# Side-chain requirements of a minibinder against a Sporocytophaga DUF7793 protein

A tyrosine sits at the center of the binding site on this DUF7793 domain-containing protein from Sporocytophaga. It projects from a helix rich in methionine and leucine, beside a loop and a second helix that carry basic residues. The starting design, a 76-residue minibinder, covers this surface mainly with its helices 2 and 3.

Target sequence: MEIIFEDQHIQLWFEDEILHAHYKSDAIITLSVAKEILKNRLELQKGKTFPAIVTLPHELRVFKPQAWRFFSEDGYEGLSKIAIVTNSDMKRSLANMYFVLNPPAKPTRLFTNNTNAKQWILNG

Starting binder sequence: QEEEEEEDEQVVKVIVKMMKIFLSLLKAMEKGDEDDEEVEKDLEELQAAFEILKKNAPKKVVQNVLDFIFEKFMSQ

Modelled complex:
Amino acid sequence: MEIIFEDQHIQLWFEDEILHAHYKSDAIITLSVAKEILKNRLELQKGKTFPAIVTLPHELRVFKPQAWRFFSEDGYEGLSKIAIVTNSDMKRSLANMYFVLNPPAKPTRLFTNNTNAKQWILNG
Amino acid sequence: QEEEEEEDEQVVKVIVKMMKIFLSLLKAMEKGDEDDEEVEKDLEELQAAFEILKKNAPKKVVQNVLDFIFEKFMSQ
Repeated sequence: MEIIFEDQHIQLWFEDEILHAHYKSDAIITLSVAKEILKNRLELQKGKTFPAIVTLPHELRVFKPQAWRFFSEDGYEGLSKIAIVTNSDMKRSLANMYFVLNPPAKPTRLFTNNTNAKQWILNG
Repeated sequence: QEEEEEEDEQVVKVIVKMMKIFLSLLKAMEKGDEDDEEVEKDLEELQAAFEILKKNAPKKVVQNVLDFIFEKFMSQ
């Protein structure tokens, strides 16, 4: 693993042509932070499109709903499909409710482990 | 008018039910009991209530309820 971007909220890296986004437990993800994350991600992608695995920590300090909606709408730019990994059934259920109300712009699925997420990304 | 008032009452009752379930889930999360069978049942009930709310309330109302629940669950 070679991290190509890191700040106080997130780590980004590429592995096997997959973009990985790992949110940190102390992250405070507001709409403005989400827009900055998108800007940095697109610069790192250099005009290429990748599938993504997004990992949410068990405990997350703040993830504002406006940021979540932004990522499910305009924030999909540069991504072909998204696997979201969370080990919390509560967070998974809430995310599914959000996706029903705010359908993702790209194929998006939730998983409880990275192995199943990677399998879906590579095979589906 | 009476039908409209009954729909509003149904929506309010569903929101109250969702909030009661949500508070139970929040309490379980604070205790670290997230894997317990009662939590799984509560999540199923919350999902069912959400479907009723989505069907019977304006999207903005549903969005506001979800925004509130989401923010509280995601904040420590």

All structures here are models, and every effect on binding is computed rather than measured. Each variant carries mutations in the binder and is compared with the incumbent, the best design up to that point.

## The periphery and the middle of helix 3

The first variant combines L25→M and K59→R. Binder L25 only grazes target M90, while K59 lies against target L101. The calculation finds essentially no difference, and the starting design remains the incumbent. M25 rests on M90, R59 keeps the L101 contact and adds a hydrogen bond to its backbone, and binder L43 picks up target S93. These peripheral additions apparently contribute little on balance.

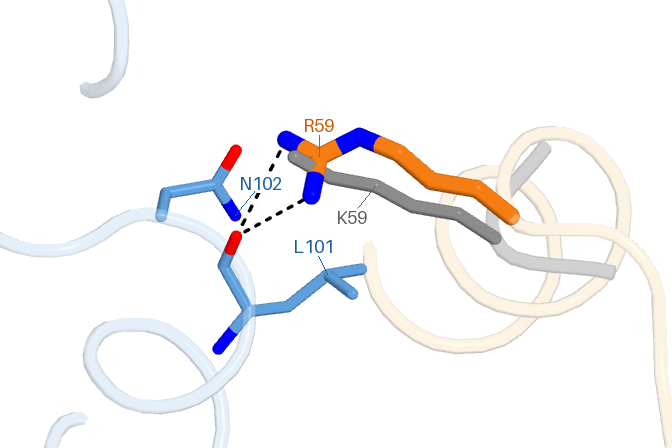
K59→R near target L101 and N102, with the old side chain in gray, the new one in orange and target residues in blue. Throughout, dashed lines are the polar contacts of just the one model drawn; only those that persist from model to model count as bonds in the text.

The next variant pairs D67→W with Q76→H. Binder D67 touches target P65, forms a salt bridge with R69 and hydrogen-bonds to Y98, the central tyrosine; the terminal Q76 brushes target residues 59 to 61. The pair is predicted to weaken binding and is dropped. The model cannot place this binder reliably. A bulky indole may fit poorly in the space D67 occupies, though Q76→H could also contribute.

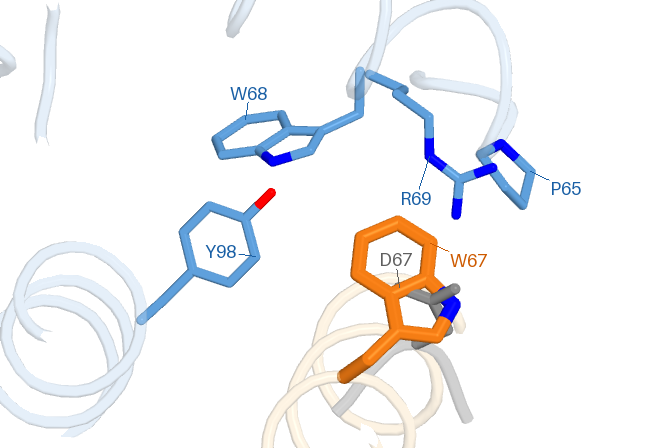
D67→W beside target P65, W68, R69 and Y98.

D36→K reverses a charge in helix 2, at a position with no lasting target contact. It is predicted to be tolerated, without benefit, so the incumbent stands. K36 is equally detached from the target, which probably explains the indifference to charge.

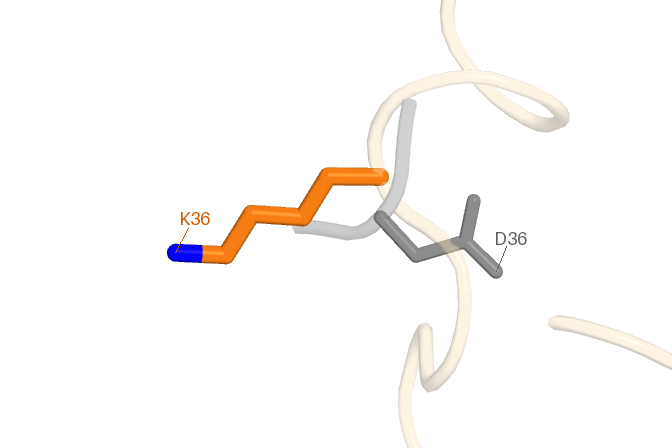
D36→K, with no target residue near enough to be drawn.

## Contacts along helices 2 and 3

F50→H and D67→G are tested together. Binder F50 covers target M97 and V100, and D67 holds its polar links to R69 and Y98. This variant is strongly disfavored by the calculation and yields no dependable binding geometry. Histidine brings polarity to a hydrophobic patch, while glycine removes a side chain and tends to loosen a helix. Either could account for the loss.

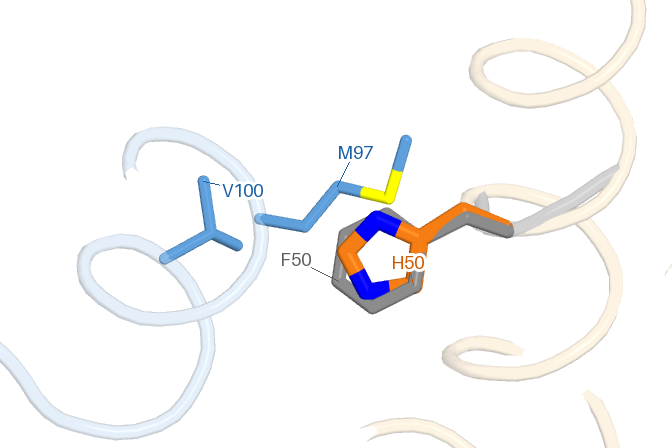
F50→H near target M97 and V100, with the variant overlaid on the earlier design's pose.

Another variant combines D67→Q with F70→V. Both original residues touch target P65 and Y98, and the F70 ring also reaches W68. The result comes out far behind in the prediction, with its placement on the target unresolved. Valine is probably too short to fill the space among these rings and is a poorer helix former, although the simultaneous change at 67 prevents a firm attribution.

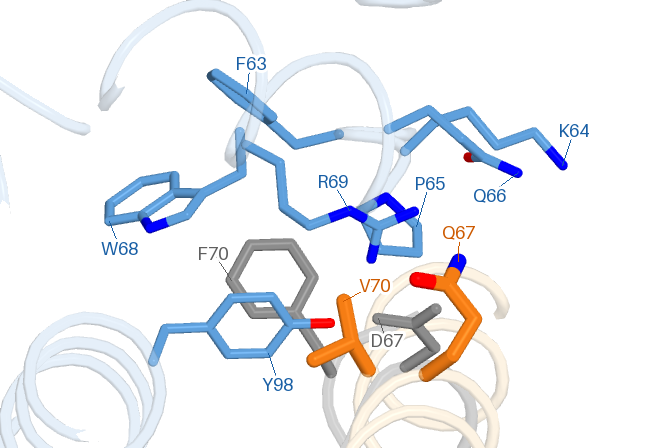
F70→V and D67→Q overlaid on the earlier design's pose, near target P65, W68, R69 and Y98.

L43→T and E71→L alter separate helices. Binder L43 leans on target D89 and M90, while E71 forms a salt bridge with target K64 and touches P65. Together they are predicted to destabilize the complex, and neither is kept. No trustworthy pose emerges. Plausibly, threonine covers M90 less well, or the loss of an acid beside K64 matters.

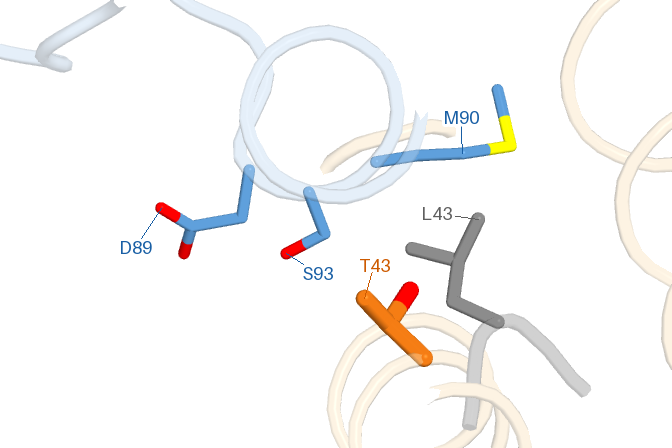
L43→T beside target D89, M90 and S93.

F73→M replaces a ring that sits on target M90 and L94. Predicted binding is about unchanged, and the incumbent keeps F73. Methionine reaches the same target residues, suggesting that hydrophobic bulk serves here without aromaticity.

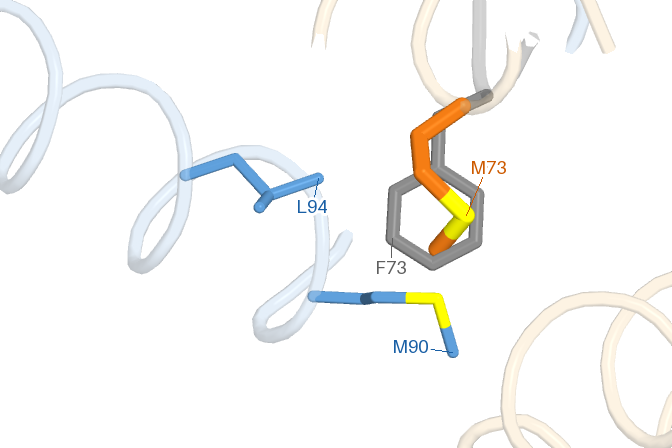
F73→M against target M90 and L94.

## The rims near K64 and L101

E71→D shortens the binder acid that pairs with target K64 and touches P65. The mutation is favored by the calculation, and this variant becomes the incumbent. D71 preserves both interactions. Farther away, binder K54 now meets target L101, and K59 hydrogen-bonds to target N102. The shorter side chain may let the binder settle slightly differently, but the local contacts alone do not explain the gain.

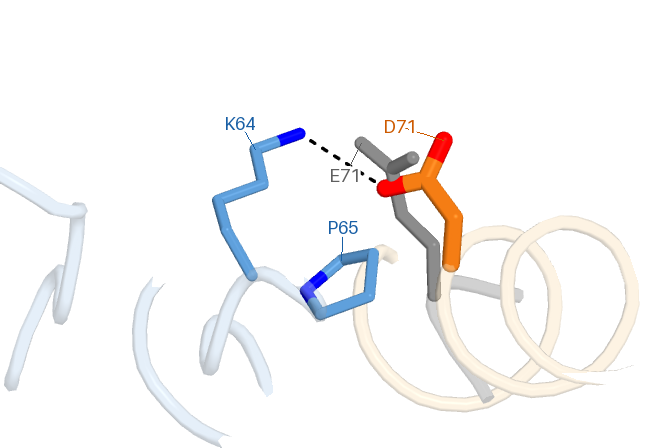
E71→D next to target K64 and P65.

E51→I and Q63→M follow. Binder E51 scarcely reaches target V100, whereas Q63 contacts target R69 and L101 and hydrogen-bonds to N102. The combination is predicted to strengthen binding, and both mutations are carried forward. I51 makes no persistent contact. M63 gives up the hydrogen bond but adds Y98 to its contacts with R69 and L101. The backbone of binder L66 also gains a hydrogen bond to Y98, and F70 reaches target K64. Better nonpolar coverage by M63 is the likelier cause, although neither mutation is tested alone.

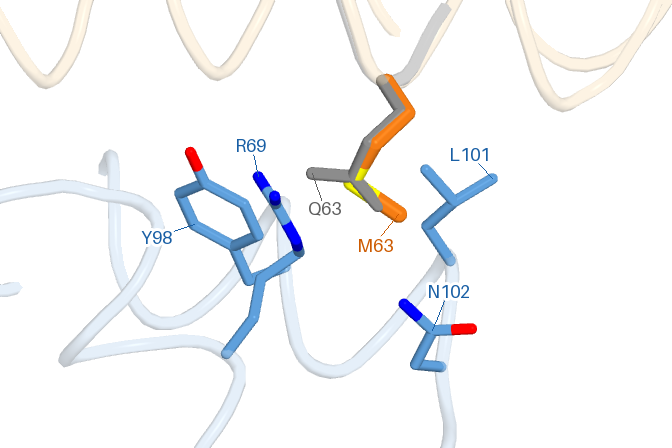
Q63→M among target R69, Y98, L101 and N102.

## Helix 3 and the C-terminal tail

D67→N is paired with I69→V. In this incumbent, D67 still touches target P65, pairs with R69 and hydrogen-bonds to Y98, while binder I69 rests on target L94. Despite their conservative chemistry, the mutations are predicted to be severely damaging. The model no longer settles on a credible complex. Asparagine forfeits the salt bridge without adding nonpolar surface, and valine may leave a gap over L94, but the two effects cannot be separated.

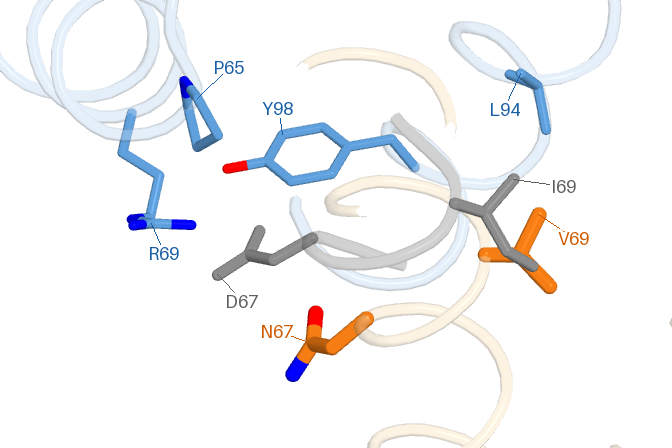
D67→N and I69→V near target P65, R69, L94 and Y98.

M74→F and Q76→E modify the tail. Binder M74 contacts target F63 and K91, and its main chain hydrogen-bonds to that of F63; Q76 makes a similar main-chain bond with target R61. The variant comes out behind in the prediction and is discarded. F74 retains the F63 and K91 contacts and adds R61, but its backbone bond moves to target V62, and E76 has no stable contact. The larger ring or the added charge may be shifting the tail's alignment along the target loop.

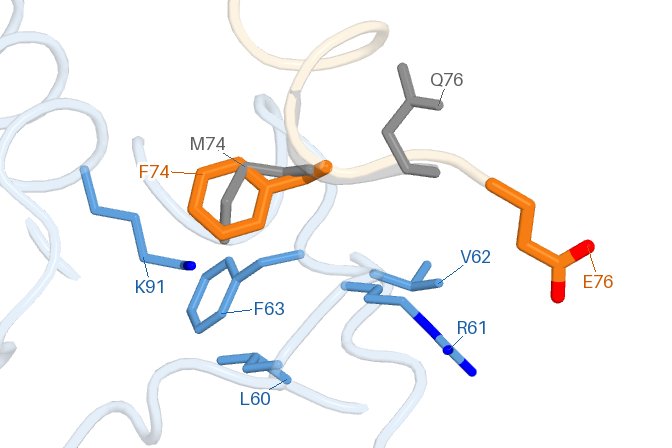
M74→F and Q76→E along target L60, R61, V62, F63 and K91.

## The M97 patch and the W68 pocket

L46→V and F50→W change neighboring turns of helix 2. Both original side chains cover target M97, and F50 extends to V100. The calculation heavily disfavors the pair, and the binder's position becomes uncertain. Shrinking one side chain while enlarging the other may spoil the fit around M97, even though both remain hydrophobic.

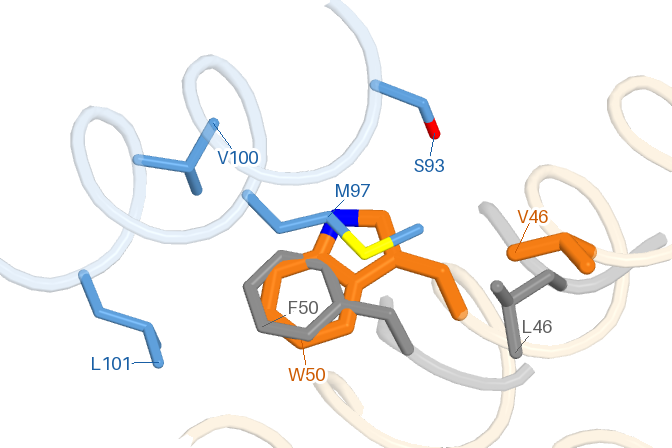
F50→W and L46→V near target S93, M97, V100 and L101.

F50→H is next combined with I69→H, replacing the binder residues over target M97 and V100 and over L94, respectively. A large loss of binding is predicted, and no well-defined pose is obtained. Both imidazoles would face nonpolar side chains, where partial burial without hydrogen-bond partners is likely to be costly.

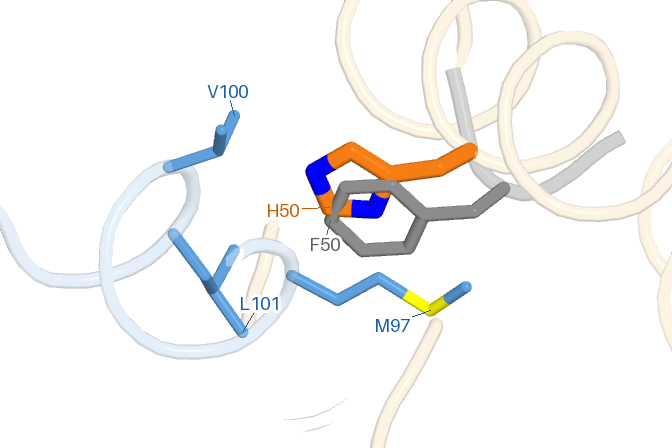
F50→H near target M97, V100 and L101, with the variant superimposed on the earlier design's pose.

F50→L and F70→Y change two binder phenylalanines at once. F50 lies on target M97 and V100, and F70 is by now surrounded by target F63, K64, P65, W68, L94 and Y98. The mutations are predicted to destabilize the complex sharply, leaving the new contacts undetermined. The enclosed pocket may not accommodate a hydroxyl, or leucine may cover the M97 patch inadequately. The incumbent retains both phenylalanines.

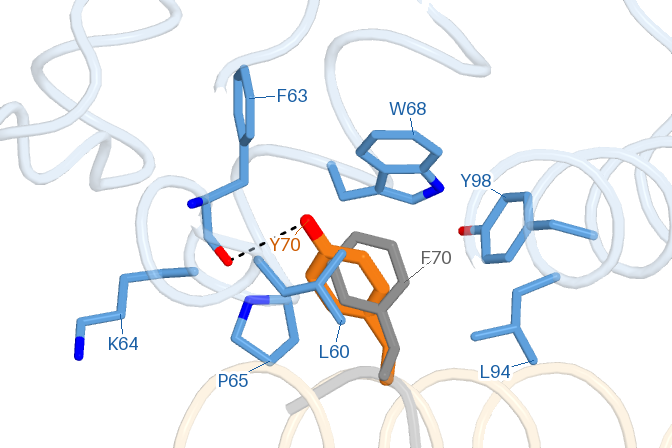
F70→Y among target F63, K64, P65, W68, L94 and Y98.

## The surroundings of Y98

K59→F is combined with L66→A. Binder K59 touches target L101 and hydrogen-bonds to N102; L66 lies across target M97 and Y98, with a backbone hydrogen bond to the latter. This variant falls far behind in the prediction and cannot be positioned with confidence. Alanine probably leaves a cavity in the middle of the interface, and the loss of the lysine's polar contact may add to the penalty.

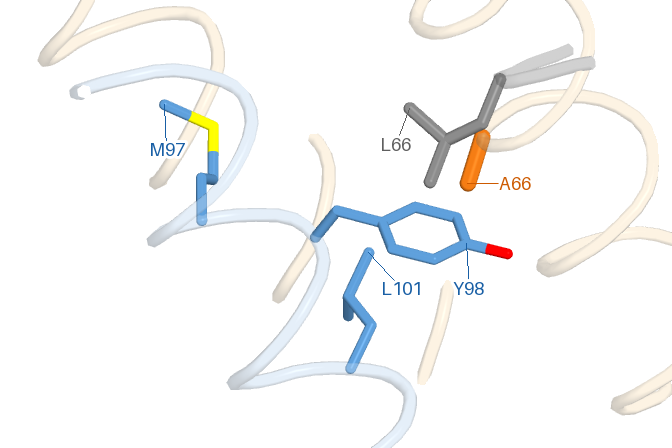
L66→A beside target M97, Y98 and L101.

V39→E accompanies D67→M. Binder V39, which initially touches target M90, has no consistent contact in the incumbent, while D67 maintains its interactions with target P65, R69 and Y98. The pair is predicted to be advantageous and becomes the incumbent. M67 packs against Y98, and binder M74 gains target L60. The salt bridge disappears, as do the K59–N102 and L66–Y98 hydrogen bonds and the M63–R69 contact (binder residue first in each).

E39 lies near the like-charged target D89, so methionine is the more plausible source of the gain, though it is not isolated. The salt bridge is evidently dispensable in this background. A flexible nonpolar side chain may compensate for its loss in a way that tryptophan, glycine, glutamine and asparagine do not, but each of those is tested with a different partner mutation.

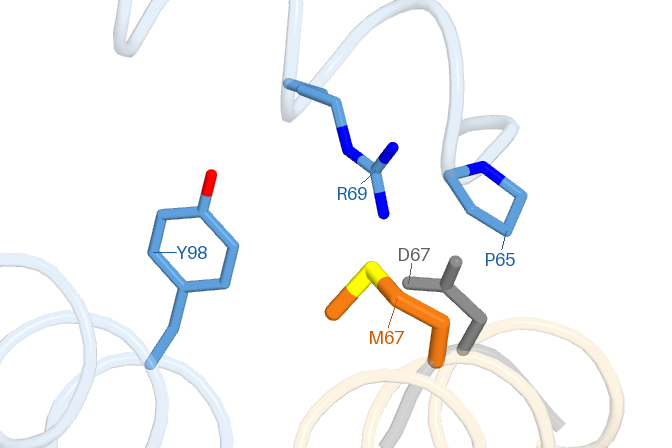
D67→M near target P65, R69 and Y98.

## What the target asks of a binder

The best design carries V39→E, E51→I, Q63→M, D67→M and E71→D. It comes out far ahead of the starting design in the prediction, and its interface is modeled with confidence.

Final binder sequence: QEEEEEEDEQVVKVIVKMMKIFLSLLKAMEKGDEDDEEEEKDLEELQAAFIILKKNAPKKVVMNVLMFIFDKFMSQ

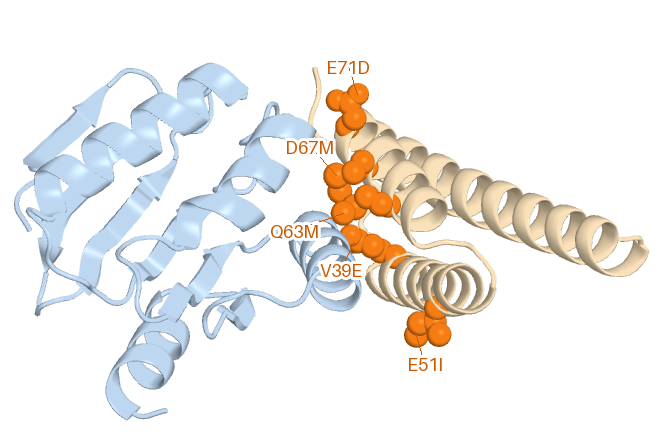
The whole final complex, with the target in pale blue, the binder in pale orange and side chains that differ from the start as orange spheres.

The predictions favor continuous hydrophobic coverage of the target helix from M90 to L101. Binder L43 and F73 cover M90, I69 covers L94, L46 and F50 cover M97, and F70 fits between W68 and L94. Target Y98 is enclosed by binder M63, L66 and M67, while V62 and the stems of K54 and K59 meet L101. At the rim, aspartate is preferred to glutamate at binder 71, although its salt bridge with K64 does not persist in the final model. The tail pairs with the target loop through the backbones of M74 and S75.

There is predicted latitude at binder positions 25, 36 and 59, and methionine can replace F73. The calculations argue against shrinking L43, L46, L66 or I69, adding polar groups to the hydrophobic face, or disturbing the tail's alignment. They also favor keeping F50 and F70, since every variant that changes either falls far behind. These cautions all rest on paired mutations, so they identify sensitive regions more securely than individual residues.